The target is a DUF3347 domain-containing protein from Rhodohalobacter.

Target sequence: MKNLIITSISTLVIAALFMQPSIAQDHAGHHDESEKVEQFNDVPEEFQASFTEVFEAYITGKDALLESDLEASITSFEEFINKLEAIGEHGLSGDGHMAWMESYSKLERHVSTLTAANNMDEARIAFQHLSVEITEAVKTFGINGVVYHQYCPMANDNDGAVWLSSREEVQNPYSPETMPGCGQVIERIES

Starting minibinder sequence: PPPLTPEEREARFREYAARQRAIFLAGMRRARARGIVPYYTDDDIRRAWRELEPELREAFLARNP

The two are predicted to dock like this:
Amino acid sequence: MKNLIITSISTLVIAALFMQPSIAQDHAGHHDESEKVEQFNDVPEEFQASFTEVFEAYITGKDALLESDLEASITSFEEFINKLEAIGEHGLSGDGHMAWMESYSKLERHVSTLTAANNMDEARIAFQHLSVEITEAVKTFGINGVVYHQYCPMANDNDGAVWLSSREEVQNPYSPETMPGCGQVIERIES
Amino acid sequence: PPPLTPEEREARFREYAARQRAIFLAGMRRARARGIVPYYTDDDIRRAWRELEPELREAFLARNP
Repeated sequence: MKNLIITSISTLVIAALFMQPSIAQDHAGHHDESEKVEQFNDVPEEFQASFTEVFEAYITGKDALLESDLEASITSFEEFINKLEAIGEHGLSGDGHMAWMESYSKLERHVSTLTAANNMDEARIAFQHLSVEITEAVKTFGINGVVYHQYCPMANDNDGAVWLSSREEVQNPYSPETMPGCGQVIERIES
Repeated sequence: PPPLTPEEREARFREYAARQRAIFLAGMRRARARGIVPYYTDDDIRRAWRELEPELREAFLARNP
């Protein structure tokens, strides 16, 4: 708490460093809008309900990865594709429509890679990329309910990996047999 | 070969856990530096390991009868 007292002597250089600590809000991470859905306050309820169905298909697919069941995973993520395609009109306009077109393209690309996977390792790599993109989409457009953004630093050969869950309890979809409890809730997302 | 005794299984877990702890702590420090958990203190990181270790132990012993 008293760190500021000792450093006041080097005033001119410290003025630049004080600007850096103001910019160091980036280091704190919790001061930005990423903790809540911030991009579009006027997302139509119908769009958000349809996107929630896409998120539910993501959760079903994640649960299949927890079982290390490749066929069930692919089936669940094919349903993800079906739900994603069913959001035809969006109900969005202007910048929201453009943002959704971008999110849709990224989601579709990664889920398509996942459904083409030949083994669990390929599926889990694609799932990490999908998880990054759906996290951004959930923050941008919102879903009905609470979402837990989770992270394990040891997932995917210690590269680290994220996923979303509807539950705070950690069940690691990347290494369910060896490290089922490896995960930190790094963010709680509410619409 | 014969199953390990409970003492042998526990000793093997302790060796495994020491390696996994080192990897976990380093990984969390990298995650902090990369902005994933910038608000974690060293105590937070050590606490996260302490919360993980019992579940890691349970999974290890189940797979090493």

All structures described here, and all judgments of whether an edit strengthens, weakens or preserves binding, are computed rather than measured.

## Mutant 1: Y39G

When introduced into the starting binder, Y39G is predicted to improve binding to the target. Y39, in the loop between the binder's two helices, forms a hydrogen bond to the backbone of target I186, whereas G39 makes no lasting contact. The contacts do not explain the gain, although they suggest that this hydrogen bond is dispensable. The mutant becomes the parent, the best design so far and the one on which the next edits are made.

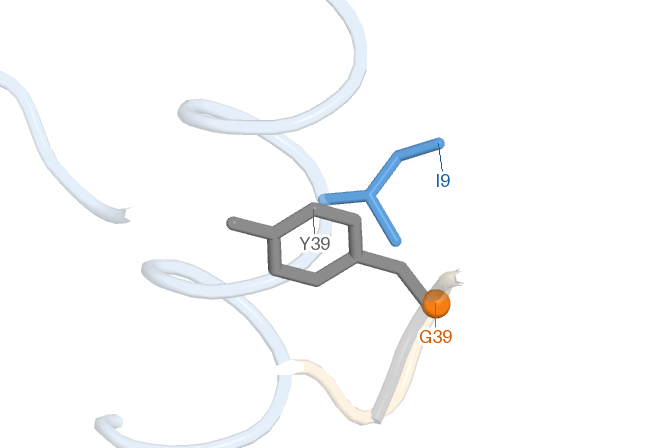
Y39G near target I9, with the old side chain in gray, the new one in orange and target residues in blue. In every panel, a dashed line is a polar contact in that particular model; the text follows the consensus of the predictions, so the two can differ.

## Mutant 2: I36S+A48I

Once I36S+A48I is made, the binder is expected to grip the target far more loosely than the parent does. In the parent, loop residue I36 rests against target Y151 and I186, and A48 in helix 2 only grazes target Q184. The mutant cannot be placed on the target with confidence. A small polar serine may cover the two hydrophobic residues poorly, or a branched isoleucine may not fit at position 48. Neither edit is kept.

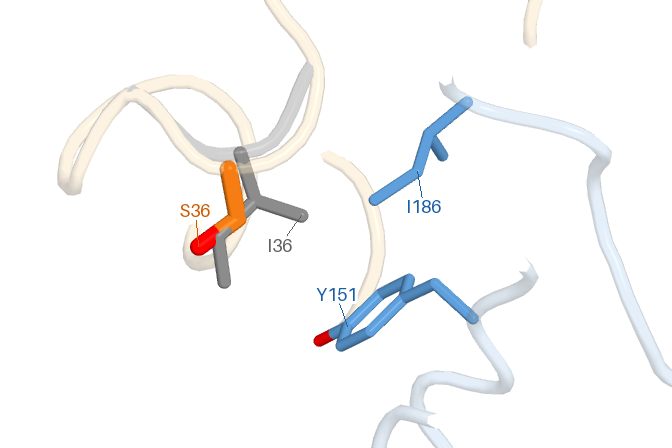
I36S overlaid on the parent's pose, beside target Y151 and I186.

## Mutant 3: I36M+A48M

The I36M+A48M variant is predicted to lose much of its affinity for the target. M36 still meets target Y151 but no longer I186, while M48 lies against target Q184. The binder shifts, bringing its E55 against target P180 and G181 and taking its R63 away from target T178. Position 36 remains hydrophobic this time, which casts some suspicion on the added bulk at 48, though the two effects cannot be separated. The parent is retained.

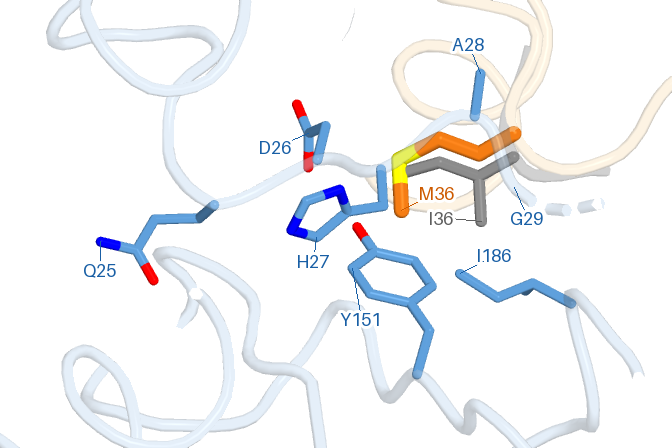
I36M with target Y151, I186 and the stretch from Q25 to G29.

## Mutant 4: G27V+P38F

With G27V+P38F, predicted binding suffers severely. G27 in helix 1 lightly touches target Y151 and P153, and P38 in the loop has no stable contact. No reliable bound structure emerges for the mutant. Valine may crowd a spot where glycine lets the helix approach the target, and removing the proline may alter the shape of the loop. Both edits are dropped.

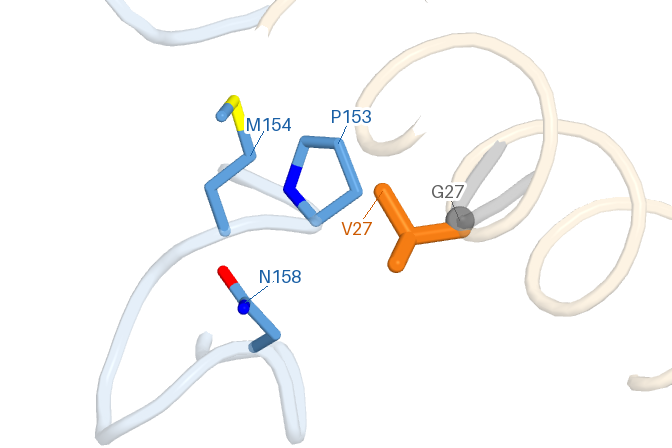
G27V overlaid on the parent's pose, near target P153, M154 and N158.

## Mutant 5: R47E

Should R47E be made, recognition of the target is expected to continue essentially unaltered. This helix 2 position makes no persistent contact as either arginine or glutamate, which probably explains why it tolerates a reversal of charge. The pose shifts and binder R30 gains a hydrogen bond to the backbone of target N158, with no net benefit. The parent stays as it is.

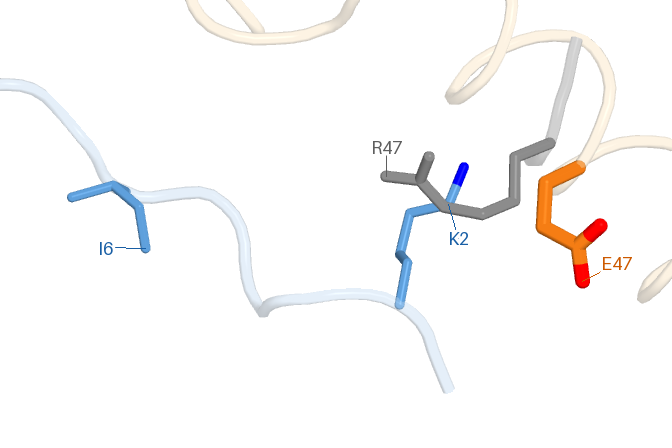
R47E with target K2 and I6.

## Mutant 6: G39H+A59Q

Introducing G39H+A59Q has little effect on predicted binding. H39 in the loop remains out of steady contact, and Q59 in helix 2 only brushes target E177, T178 and P180, as the alanine does. The binder moves so that its E55 lies against target P180. Both sites appear to have room for a larger polar side chain, but the edits are not carried forward.

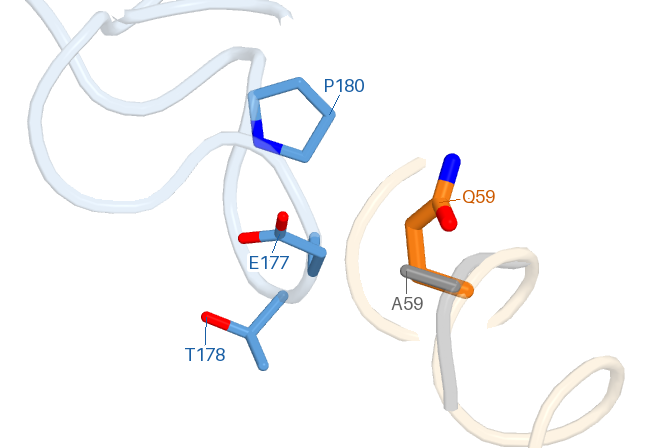
A59Q beside target E177, T178 and P180.

## Mutant 7: A48R+E55V

With A48R+E55V in place, the modelled grip on the target is looser than the parent's. Both edits lie in helix 2. R48 trades a faint contact with target Q184 for a hydrogen bond to the backbone of target G183. V55 rests on target P180 but cannot make the side-chain hydrogen bond that E55 forms with the backbone of target G181.

Elsewhere, binder R30 bonds to the backbone of target N158 and binder A59 settles against target P180, while binder Y40 loses its hydrogen bond to target Q184. The lost bonds may outweigh the gains, or a long side chain at 48 may disturb the fit around target Q184. The pair is discarded.

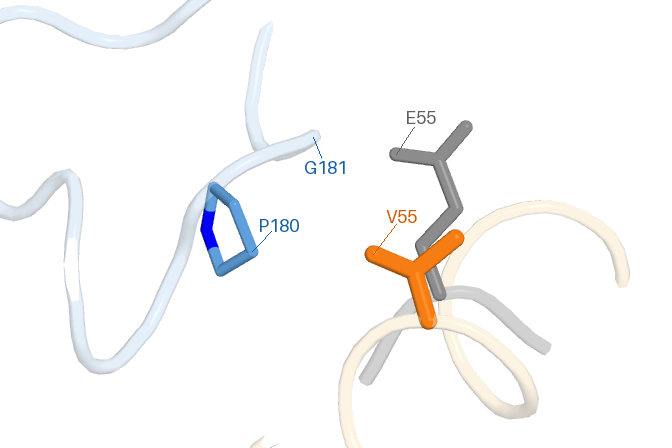
E55V beside target P180 and G181.

## Mutant 8: P38F+L52R

The P38F+L52R variant is computed to lose affinity by a wide margin. F38, like the proline, makes no stable contact. L52 in helix 2 covers target G181 and C182, whereas R52 retains only G181. New contacts from binder R30, V37 and A48, to target N158, Y151 and Q184 respectively, do not compensate. A charged side chain plausibly suits this largely nonpolar spot poorly, but P38F also occurs in mutant 4 and could contribute to both losses. The parent is unchanged.

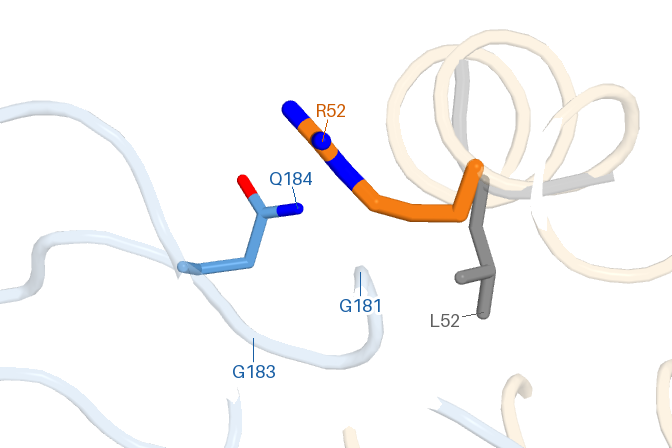
L52R with target G181, G183 and Q184.

## Mutant 9: A31G+L52F

For A31G+L52F, predicted binding improves. F52 keeps the leucine's contacts with target G181 and C182 and extends to target M179. In helix 1, A31 sits against target Y151, which G31 only skims. Hydrogen bonds appear from the backbone of binder G27 to target Y151, and from binder R30 and R34 to the backbones of target N158 and D159, respectively.

The aromatic ring probably covers the nonpolar surface more fully, and removing the methyl group at 31 may let helix 1 settle closer. Neither edit is tested alone, so the credit belongs to the pair. This mutant becomes the parent.

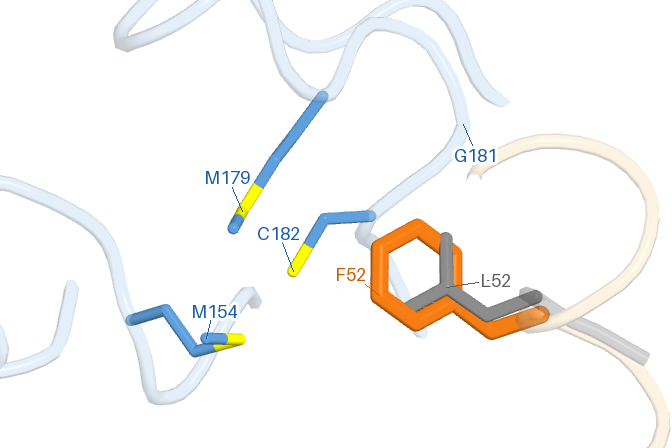
L52F among target M154, M179, G181 and C182.

## Mutant 10: P3R

If P3R is made, modelled recognition of the target stays about the same. Position 3 lies in the binder's N-terminal tail and forms no regular contact before or after the edit, consistent with a site outside the interface. Binder A48 comes to rest against target Q184 without an evident advantage. The edit is not kept.

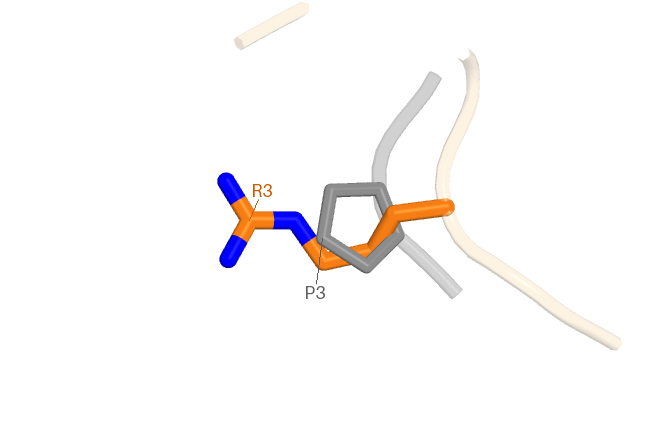
P3R, with no target residue close enough to be drawn.

## Mutant 11: F24I

When introduced into the parent, F24I is predicted to impair binding severely. F24 in helix 1 lies against target P153 and M154, and with isoleucine the complex has no well-defined arrangement. Because this is a single edit, the loss can be assigned to position 24. Hydrophobicity alone seems insufficient: a flat aromatic ring can stack against proline and methionine in a way that a shorter, branched side chain probably cannot. The parent keeps F24.

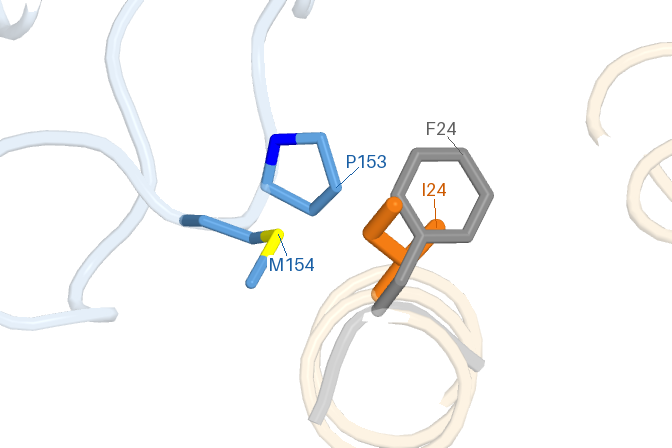
F24I overlaid on the parent's pose, beside target P153 and M154.

## Mutant 12: M28Y+Y40M

Once M28Y+Y40M is made, the binder is expected to hold the target much less tightly than the parent does. Y28 in helix 1 meets the same target residues as the methionine: Y151, P153 and Q184. In the loop, M40 touches target Q184 but lacks the tyrosine's hydrogen bond to it and its contact with target I5.

Binder V37 gains target Y151, but helix 1 loses the contacts of Q20 with target M179 and F24 with target P153, along with the bond from the G27 backbone to target Y151. A rigid ring at 28 may wedge the helix away, and the missing hydroxyl at 40 may add to the cost. Neither edit is retained.

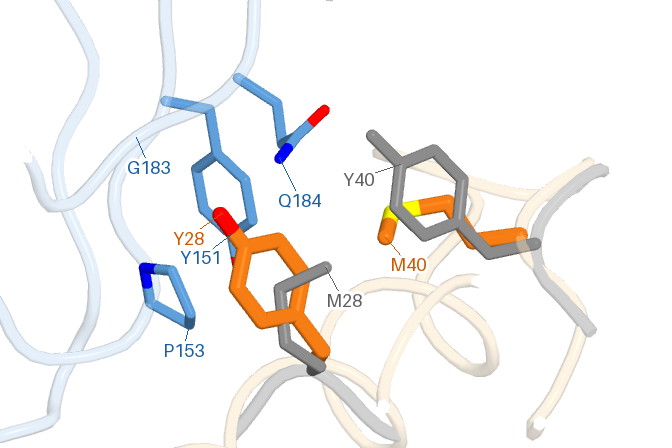
M28Y+Y40M with target Y151, P153, G183 and Q184.

## Mutant 13: R34K

The R34K variant is predicted to keep roughly the affinity of the parent. R34, at the end of helix 1, donates a hydrogen bond to the backbone of target D159, while K34 makes only glancing contact with that residue. The bond therefore seems to matter little, at least while the positive charge is preserved. R34 stays in the parent.

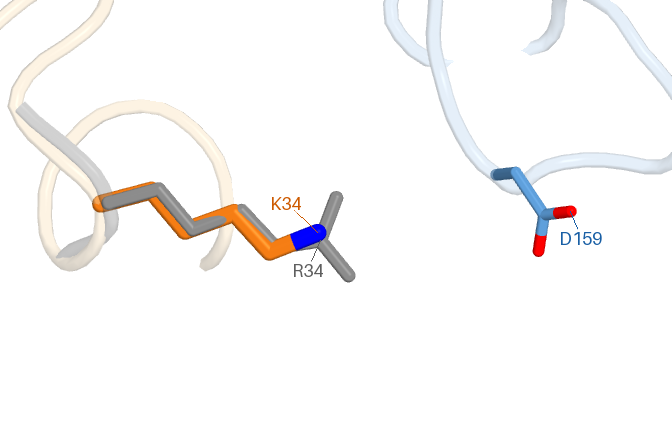
R34K beside target D159.

## Mutant 14: M28A+R34E

In the case of M28A+R34E, computed binding suffers heavily. Of the methionine's contacts with target Y151, P153 and Q184, A28 keeps only a faint one with P153. E34 loses hold of target D159. Binder Q20 and I23 also part from target M179 and M154, respectively. Since R34K gives up the hydrogen bond at little cost, likelier causes are the gap left at 28 or repulsion between E34 and the acidic target D159. Both edits are dropped.

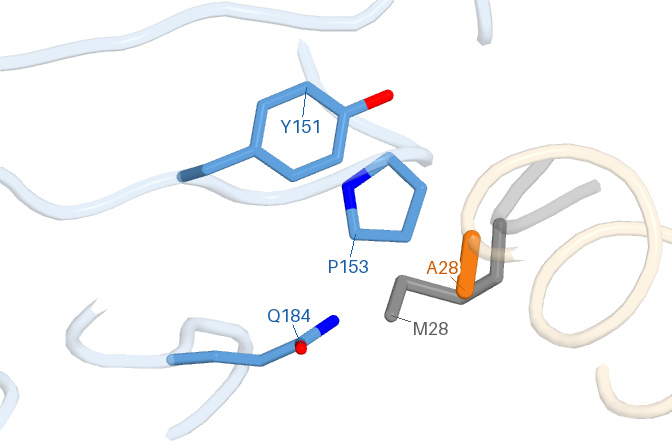
M28A with target Y151, P153 and Q184.

## Mutant 15: I36F

Should I36F be made, recognition of the target is predicted to deteriorate. In the current parent, I36 contacts target Y151. F36 keeps that contact and adds target V162, while binder A48 gains target Q184. These additions do not account for the loss, though the ring may be too bulky for the loop to sit comfortably. The parent keeps I36.

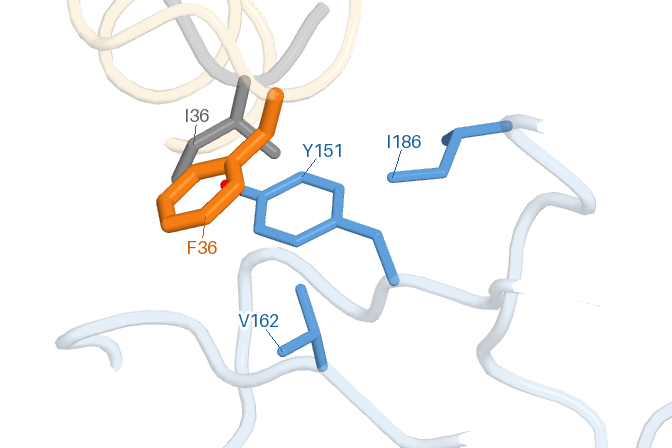
I36F among target Y151, V162 and I186.

## Mutant 16: F24Y+E55S

Introducing F24Y+E55S improves predicted binding to the target. Y24 preserves the aromatic contact with target P153 and M154 and also reaches target C182. E55 merely leans on target G181 in this parent, whereas S55 forms a hydrogen bond to its backbone. Binder Y40 and A48 gain packing against target Q184, while binder M28 loses that residue and binder Q20 loses target M179.

The tyrosine appears to extend a useful ring, and the short serine may be well placed to meet the target backbone, but their separate shares are unknown. The mutant becomes the parent.

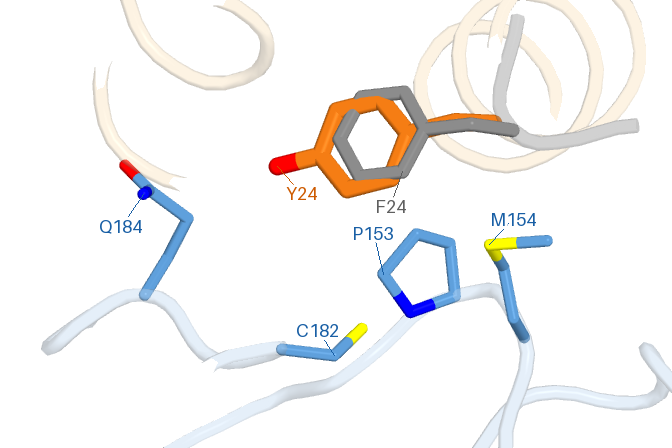
F24Y among target P153, M154, C182 and Q184.

## Mutant 17: S55T

After S55T, the binder is expected to grip the target about as tightly as the parent does. T55 lies against target G181 without the serine's hydrogen bond to its backbone. That bond is thus probably not essential, or the contact made by threonine offsets its loss. S55 is retained.

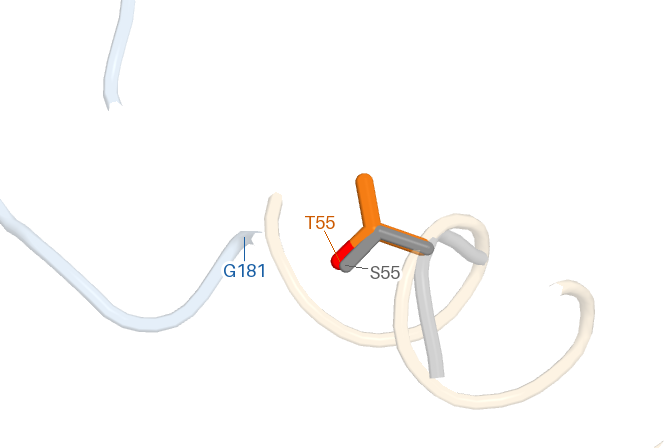
S55T beside target G181.

## Mutant 18: R30N+I36V

The R30N+I36V variant is computed to retain about the parent's affinity. In helix 1, the shorter N30 loses the arginine's hydrogen bond to the backbone of target N158 and makes no other stable contact. V36 still rests on target Y151, and binder V37 now does too. The R30 bond appears expendable, and valine seems to preserve the compact, branched shape that suits position 36. The parent is unchanged.

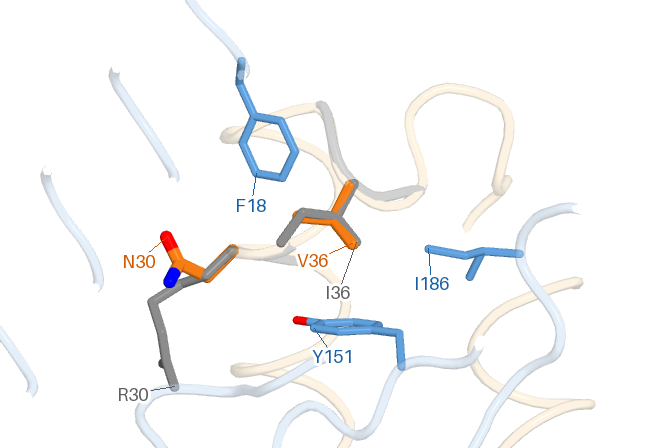
R30N+I36V with target F18, Y151 and I186.

## The best design and what the predictions favor

The best design is mutant 16, which carries F24Y+A31G+Y39G+L52F+E55S. It is predicted to bind far better than the starting binder, and its interface is modelled with confidence.

Final sequence: PPPLTPEEREARFREYAARQRAIYLAGMRRGRARGIVPGYTDDDIRRAWREFEPSLREAFLARNP

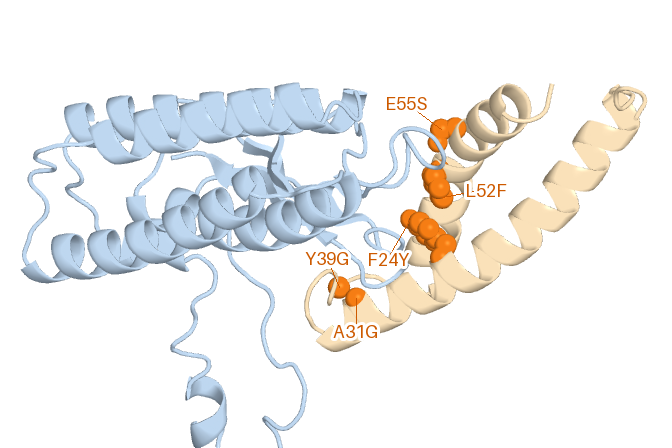
The final complex, with the target in pale blue, the binder in pale orange and the side chains that differ from the start as orange spheres.

The predictions favor a binder that covers the target's nonpolar surface at Y151, P153 and M154 and follows its loop from E177 to C182. In helix 1, the clearest requirement is an aromatic ring at 24, flanked by Q20 and I23 against target M154. A flexible, hydrophobic methionine is favored at 28, where both a larger and a smaller replacement occur in much weaker pairs. The best design has glycine at 27 and 31, which may allow a close approach to target Y151.

In the binder's loop, the predictions favor isoleucine or valine at 36 against target Y151, with V37 against target I186 and Y40 hydrogen-bonded to target Q184. Position 39 needs no contact. In helix 2, they favor alanine at 48, a large hydrophobic residue such as phenylalanine at 52, and serine or threonine at 55, with A59 and R63 extending the interface to target T178. Binder positions 3 and 47 tolerate the changes tried, and the hydrogen bonds from binder R30 and R34 each appear optional.

The single edits to avoid are isoleucine at 24 and phenylalanine at 36. With less certainty, because they are tested only in pairs, the predictions also disfavor valine at 27, a negative charge at 34, serine or methionine at 36, phenylalanine at 38, methionine at 40, bulk at 48, arginine at 52 and valine at 55. Added contacts alone do not ensure a predicted gain, and this target appears to favor side chains whose size and shape fit the surface they cover.